# Substitutions in a nanobody against a peptidase A2 domain

The starting nanobody covers an acidic helix and neighboring strands and loops on a peptidase A2 domain-containing protein from Tautonia plasticadhaerens. Structures and changes in binding are all computed, and none has been checked by measurement.

Target sequence: MRFGYQPFEAQPTPADPSPVIYRPAVLVRVRGLPGELDLWGILDTGAVECVLPFEVYEAVEAARRGDDVGNLVDAGGRHRVLEYGTVEVEVAIKGRPLRWSAKVAFDRGRADEASWGHLGFLQYFNATFNGPERHVTLRPRGDRPPPILGR

Starting nanobody: EVQLVESGGGLVQPGGSLRLSCAASGVTTDNSIMGWFRQAPGKGREFVATHYRSKRGSRTNYADSVKGRFTISRDNAGNSVYLQMNSLRAEDTAVYYCLFSQLSSRSGIFIYRYWGQGTQVTVSS

The two are predicted to dock like this:
């Protein structure tokens, strides 16, 4: 599945005076019970875990009635709240959806964009980044498939 | 243009009550969050309470430190939000910021956040 880089607002810098930068983002369906969103997020090879904006927590948890999305402890800073939860994620590999369960962090602090990290996302793919053509290709790993939700 | 106007802050003694209001203009209210964050001097901005509005219904969430004392509500039109603060404590002293967050759909969701200028709440004996 090939994804074009997506435009993001940015402050101009000497490296790029444009107020817009293009970043490798993928469209992922995030599902609670029964609510869902199709959400753009940055492929972040430097991130250990996936981090989603708290708005996603609110939107999908409304559908995950009575759930174990824990009100978890922030990471030591008093001004930051991280809540961990399990969601179903789906990437549309042209004509073939790939679905799995991912434990993700929901950030009530500063994150206003989703970040797809290694645990729960990138670990399942060969990702090929093409900077000149501004696209990224995700290919599922045959030797390390994601755990498929039953269902 | 989105604008947020907070009101209702002030000075109150411990155990007292205040009601904060925030009016949003220039907004689409379906699939949106309104709520309150606060910032005490020398600290980061922390979550207080949020109200998510969607076609399926609404949800509220509260920080553990305010559960049972604070109540968030939102008008039927969805462009004003209120925070009823009861049993106020010294540690509730902060600037309270109104949040409006839109979950916009353009072949997938992007999130747009807007902040008010803040209203001071001071709890002092």
């Amino acid at each position: 599945m090939r994804f074009g880089y997506q435009p993001f607002e940015a402050q101009p810098t000497p490296a790029d005076p444009s107020p817009v930068i293009y970043r490798p983002a993928v469209l992922v369906r995030v599902r609670g019970l029964p609510g869902e969103l199709d959400l753009w997020g940055i492929l972040d090879t430097g991130a250990v875990e996936c981090v989603l904006p708290f708005e996603v927590y609110e939107a999908v948890e409304a559908a995950r009635r009575g759930d174990d999305v824990g009100n978890l402890v922030d990471a030591g800073g008093r001004h930051r709240v991280l809540e961990y939860g399990t969601v179903e994620v789906e990437v549309a590999i042209k004509g073939r959806p790939l679905r799995w369960s991912a434990k993700v962090a929901f950030d009530r602090g500063r994150a206003d964009e989703a970040s797809w990290g290694h645990l729960g996302f990138l670990q399942y793919f060969n990702a090929t980044f093409n900077g000149p053509e501004r696209h990224v290709t995700l290919r599922p790993r045959g030797d390390r498939p994601p755990p498929i939700l039953g269902r | 243009e989105v604008q947020l106007v907070e009101s209702g802050g002030g000075l109150v003694q411990p155990g007292g009550s205040l009601r904060l209001s925030c009016a949003a203009s220039g907004v689409t209210t379906d699939n949106s969050i309104m709520g309150w964050f606060r910032q005490a001097p020398g600290k980061g901005r922390e979550f207080v309470a949020t109200h998510y509005r969607s076609k399926r219904g609404s949800r509220t969430n509260y920080a553990d430190s305010v559960k049972g004392r604070f109540t968030i509500s939102r008008d039927n039109a969805g462009n004003s939000v209120y925070l009823q603060m009861n049993s106020l404590r010294a540690e509730d002293t902060a600037v309270y910021y109104c949040l409006f967050s839109q979950l916009s759909s353009r072949s997938g969701i992007f999130i747009y956040r807007y902040w008010g200028q803040g209203t001071q709440v001071t709890v002092s004996s």

Numbering is sequential along each chain, not an antibody scheme. At the outset, all three CDRs meet the target helix around F54, E55 and E58, and CDR3 also runs along the target strand from L37 to W40. Each mutant is built on and compared with the incumbent, the best design so far. Substitutions always refer to the binder.

## I33T, R56K and I109L

I33 in CDR1 rests on target F54, E55 and E58, while R56 in CDR2 grazes target P34. I109 in CDR3 lies against target L37 and L39 and pairs its backbone with D38.

The mutant scores far below the incumbent and has no reliable pose, so no single substitution can be blamed.

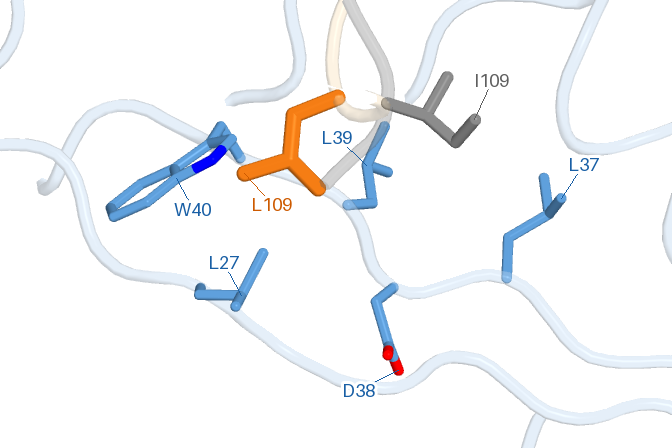
I109L overlaid on the earlier pose near target L37, D38 and L39, with the old side chain gray, the new one orange and target residues blue. Dashes in these pictures mark polar contacts in a single prediction; a bond that most other predictions lack is treated as absent in the text.

## L99Y, I109S and F110L

These CDR3 substitutions replace three hydrophobic contacts: L99 with target F54, I109 with target L37 and L39, and F110 with target W40.

A large loss is predicted, again without a dependable placement. Altering so much nonpolar packing at once may leave the loop poorly anchored.

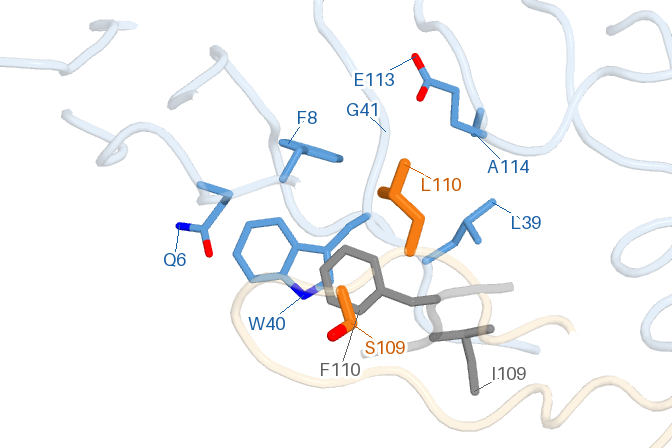
F110L and I109S near target L39, W40 and E113.

## Y52F, I109L and F110R

Y52 in CDR2 contacts target E58 and A59. I109 and F110 lie along the target strand from L37 to W40.

This combination is predicted to strengthen binding and becomes the incumbent. F52 keeps its neighbors, but CDR3 rearranges. L109 moves onto target Q6, F8 and W40. Binder R110 forms a salt bridge with target E113, touches D112 and hydrogen-bonds to the E9 backbone, despite nearby R23. Binder I111 pairs backbones with target D112, and binder S107 loses its bond to W40.

Leucine on aromatics and arginine among acids plausibly suit this arrangement. I109L also appeared in the first mutant, so its value may depend on its companions.

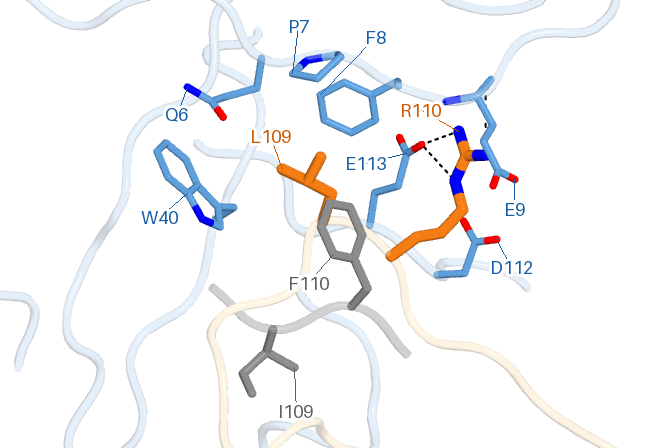
I109L and F110R near target F8, W40, D112 and E113, with the old binder overlaid on the new pose.

## F52L, S101Y and L103Q

F52 lies on target E58 and A59. In CDR3, S101 hydrogen-bonds to target E55, and L103 leans against it.

The set is predicted to be deleterious, and the pose shifts. L52 now touches target L37 and A59, Y101 reaches P53, V56 and the D112 backbone, and Q103 meets L39 and W40. These contacts may not repay the loss of two with E55.

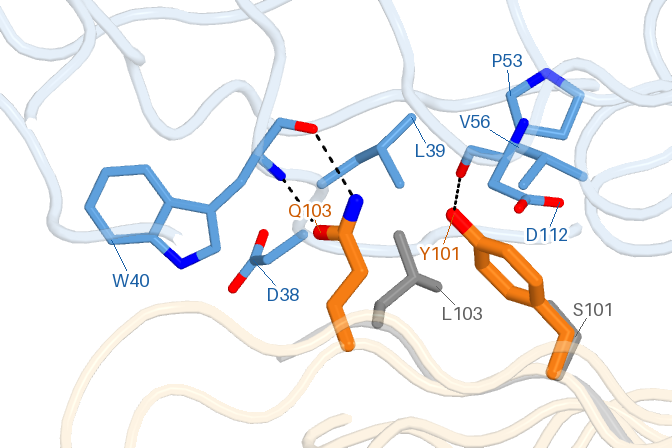
S101Y and L103Q near target W40, P53 and D112, with the old binder overlaid on the new pose.

## I33L, T50N and R59Q

I33 sits on the target helix. In CDR2, T50 hydrogen-bonds to target E58, while R59 bonds to target Y57 and touches E61.

Predicted binding weakens sharply, and no convincing pose emerges. Removing a positive charge beside the acidic helix may contribute.

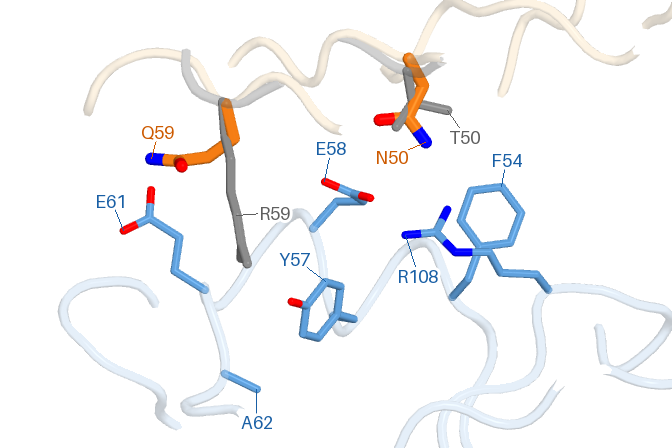
R59Q and T50N overlaid on the earlier pose near target Y57, E58 and E61.

## F52G, L103V and L109I

F52 covers target E58 and A59, L103 touches E55, and L109 nestles against Q6, F8 and W40.

The result is a large predicted loss with no trustworthy pose. Deleting a ring and introducing two beta-branched side chains could disturb packing in both CDR2 and CDR3.

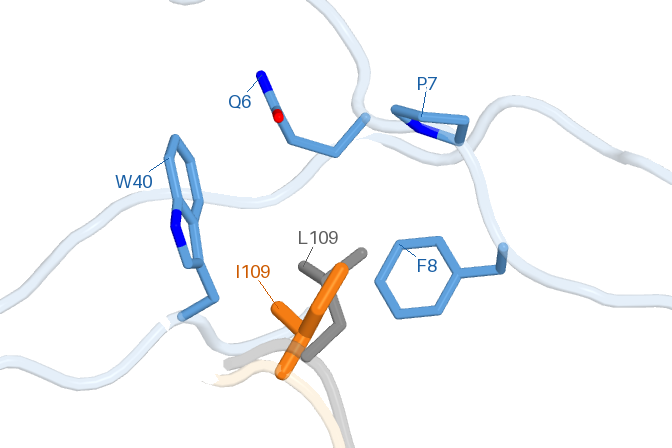
L109I beside target Q6, P7, F8 and W40.

## L109I, R110F and Y112E

Two reversions replace L109, on the target's aromatic patch, and binder R110, which pairs with target E113. The third substitution replaces binder Y112, which hydrogen-bonds to target E9.

The mutant scores below the incumbent. I109 returns to target L37 and D38, F110 returns to W40, and binder E112 finds no lasting partner. The salt bridge and binder I111's backbone pairing disappear. This suggests that positions 109 and 110 together set the loop's arrangement, though Y112E may share the cost.

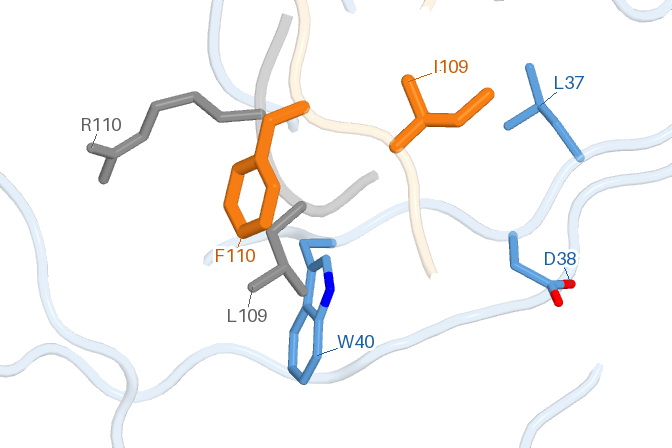
L109I and R110F near target L37, D38 and W40, with the old binder overlaid on the new pose.

## L103F

This substitution enlarges the CDR3 leucine resting on target E55.

It is computed to be unfavorable. F103 reaches target L37, V56 and A59 as well as E55, so the contacts alone do not explain the loss. The ring may fit this space less comfortably than leucine.

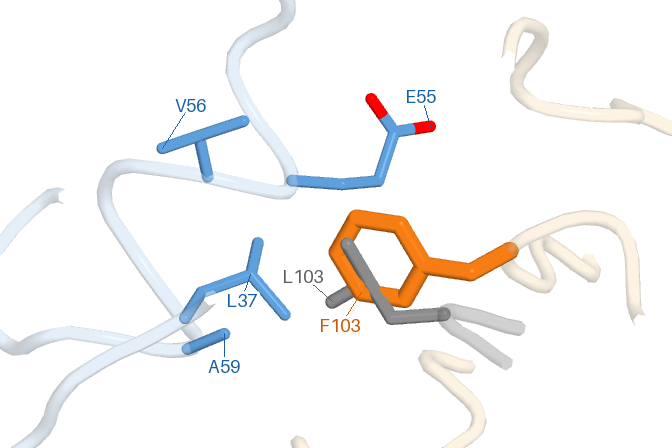
L103F among target L37, E55, V56 and A59.

## I33V

Valine trims one carbon from I33, which touches target F54, E55 and E58.

A predicted gain makes this the incumbent. V33 keeps E55 and E58 but leaves F54, and binder L109 picks up target P7. The smaller side chain may let the binder settle better, although the contacts give no clear cause.

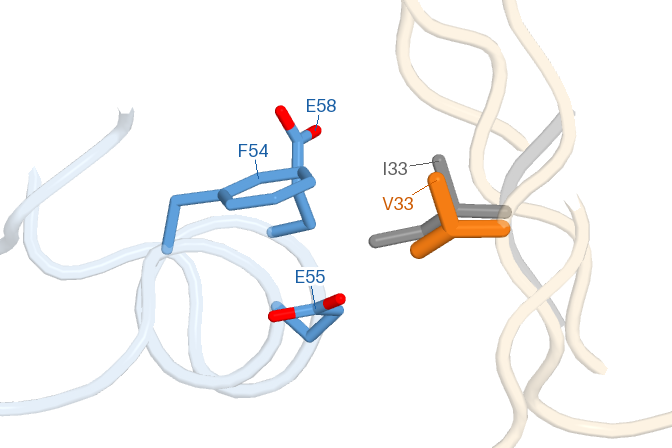
I33V beside target F54, E55 and E58.

## S101Y, L103M and R113N

S101 hydrogen-bonds to target E55, and L103 touches E55 and A59. Binder R113 forms a salt bridge with E55, lies on F54 and D112, and bonds to the A111 backbone.

The mutant is computed to be strongly unfavorable and cannot be placed with confidence. Disrupting three partners of E55 together is a likely reason.

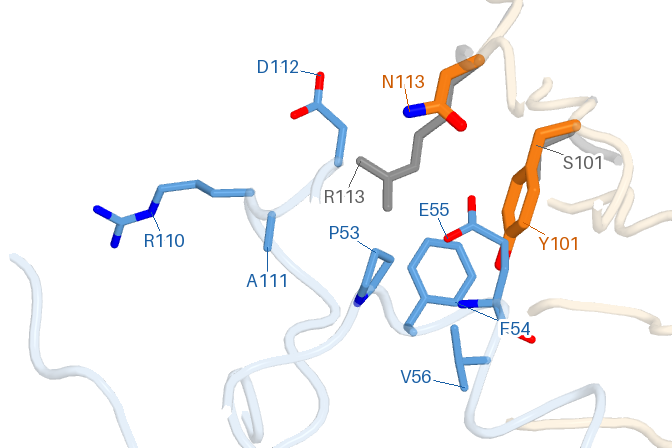
R113N and S101Y overlaid on the earlier pose near target F54, E55 and D112.

## R56I, R59L and L103H

R56 bonds to the backbone of target P34, R59 engages target Y57 and E61, and L103 contacts target E55 and A59.

Binding is predicted to weaken greatly, with no credible pose. The removal of two arginines facing an acidic surface may be responsible, but L103H cannot be excluded.

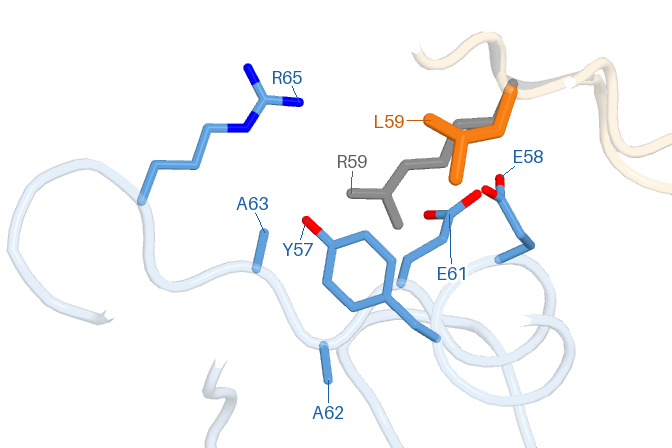
R59L overlaid on the earlier pose near target Y57, E58 and E61.

## S107F

S107 in CDR3 only brushes target W40.

Phenylalanine here brings a predicted loss. The ring also merely grazes W40, and although framework F37 gains target R108, binder L109 loses P7. The added bulk apparently finds no useful packing.

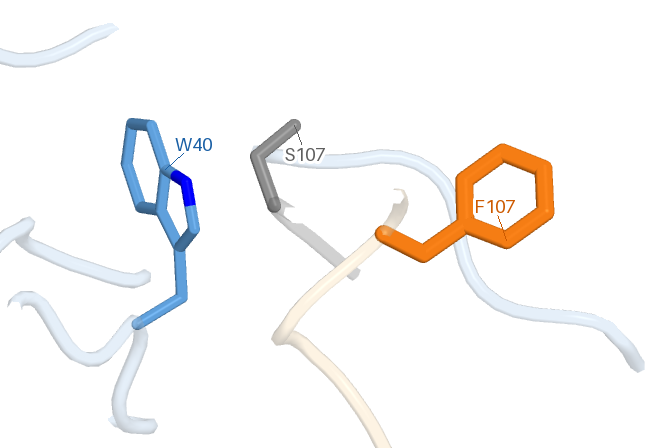
S107F beside target W40.

## G57R, S58T and Y112P

G57 and S58 in CDR2 have no persistent target contacts. Binder Y112 hydrogen-bonds to target E9.

The trio is predicted to be beneficial and is carried forward. R57 forms a salt bridge with target E61 and bonds to the E58 backbone, while binder R59 gains a salt bridge with E58. T58 and P112 make no stable contact. Binder V33 leaves E55 and E58, T50 loses its E58 bond, and framework R45 approaches the target's like-charged R110. Better charge pairing along the helix is the likeliest explanation, though G57R is not tested alone.

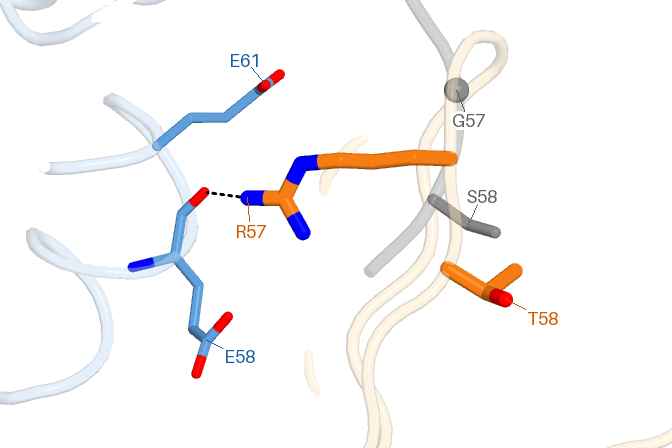
G57R and S58T near target E58 and E61.

## R110E

This substitution reverses the charge of binder R110, which now forms salt bridges with both target D112 and E113 and bonds to the E9 backbone.

The mutant scores far below the incumbent. E110 loses these bonds and sits close to both acids, so repulsion probably replaces attraction. As a lone substitution, it is direct computed support for positive charge here.

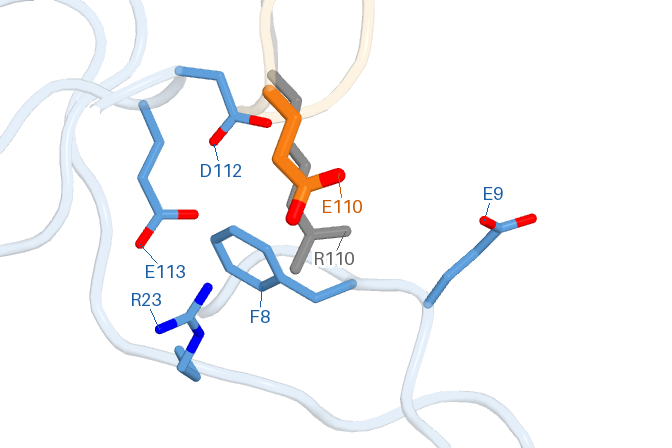
R110E near target E9, R23, D112 and E113.

## R59Y

Binder R59 hydrogen-bonds to target Y57 and forms a salt bridge with E58, though it lies near target R64 and R108.

Tyrosine is predicted to be strongly deleterious. Y59 retains only packing on E58, and binder R57 loses its bond to that residue's backbone. Arginine's polar contacts seem to outweigh any repulsion, consistent with the predicted losses of the mutants containing R59Q and R59L.

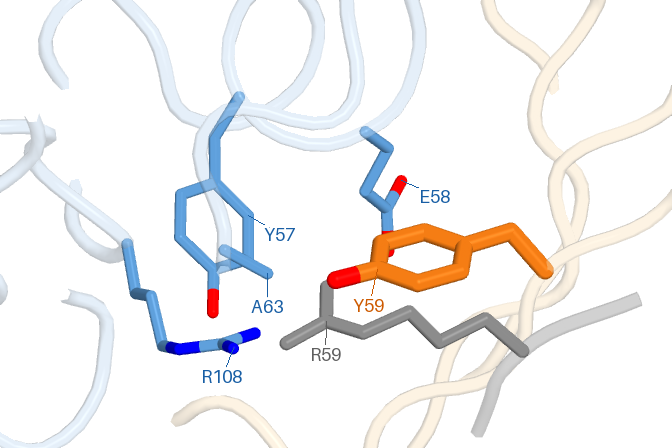
R59Y near target Y57, E58 and R108.

## The final design

The best design overall carries I33V, Y52F, G57R, S58T, I109L, F110R and Y112P. It is predicted to bind far better than the start, with moderate confidence in the modelled interface.

Final sequence: EVQLVESGGGLVQPGGSLRLSCAASGVTTDNSVMGWFRQAPGKGREFVATHFRSKRRTRTNYADSVKGRFTISRDNAGNSVYLQMNSLRAEDTAVYYCLFSQLSSRSGLRIPRYWGQGTQVTVSS

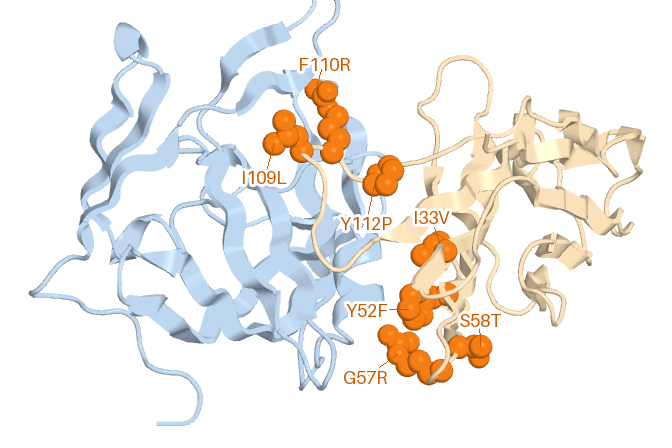
The final complex, with the target pale blue, the binder pale orange and side chains that differ from the start as orange spheres.

## What this target wants

The predictions favor arginines facing the target's acids. The evidence is strongest for binder R110 at target D112 and E113 and binder R59 at target Y57 and E58. Binder R57 at target E61 and binder R113 at target E55 fit the pattern, but are tested only in combinations.

Around these charges, the models favor modestly sized nonpolar side chains: binder V33 and L99 on target F54, L103 on E55 and V56, and L109 on the F8 and W40 patch. The final design also keeps an aromatic ring at binder position 52 against target E58, and a small hydrogen-bond donor, S101, at target E55.

The predictions argue against an acid at binder position 110, replacing R59, adding phenylalanine at 103 or 107, and changing several partners of target E55 at once. Extra contacts alone do not ensure a predicted gain.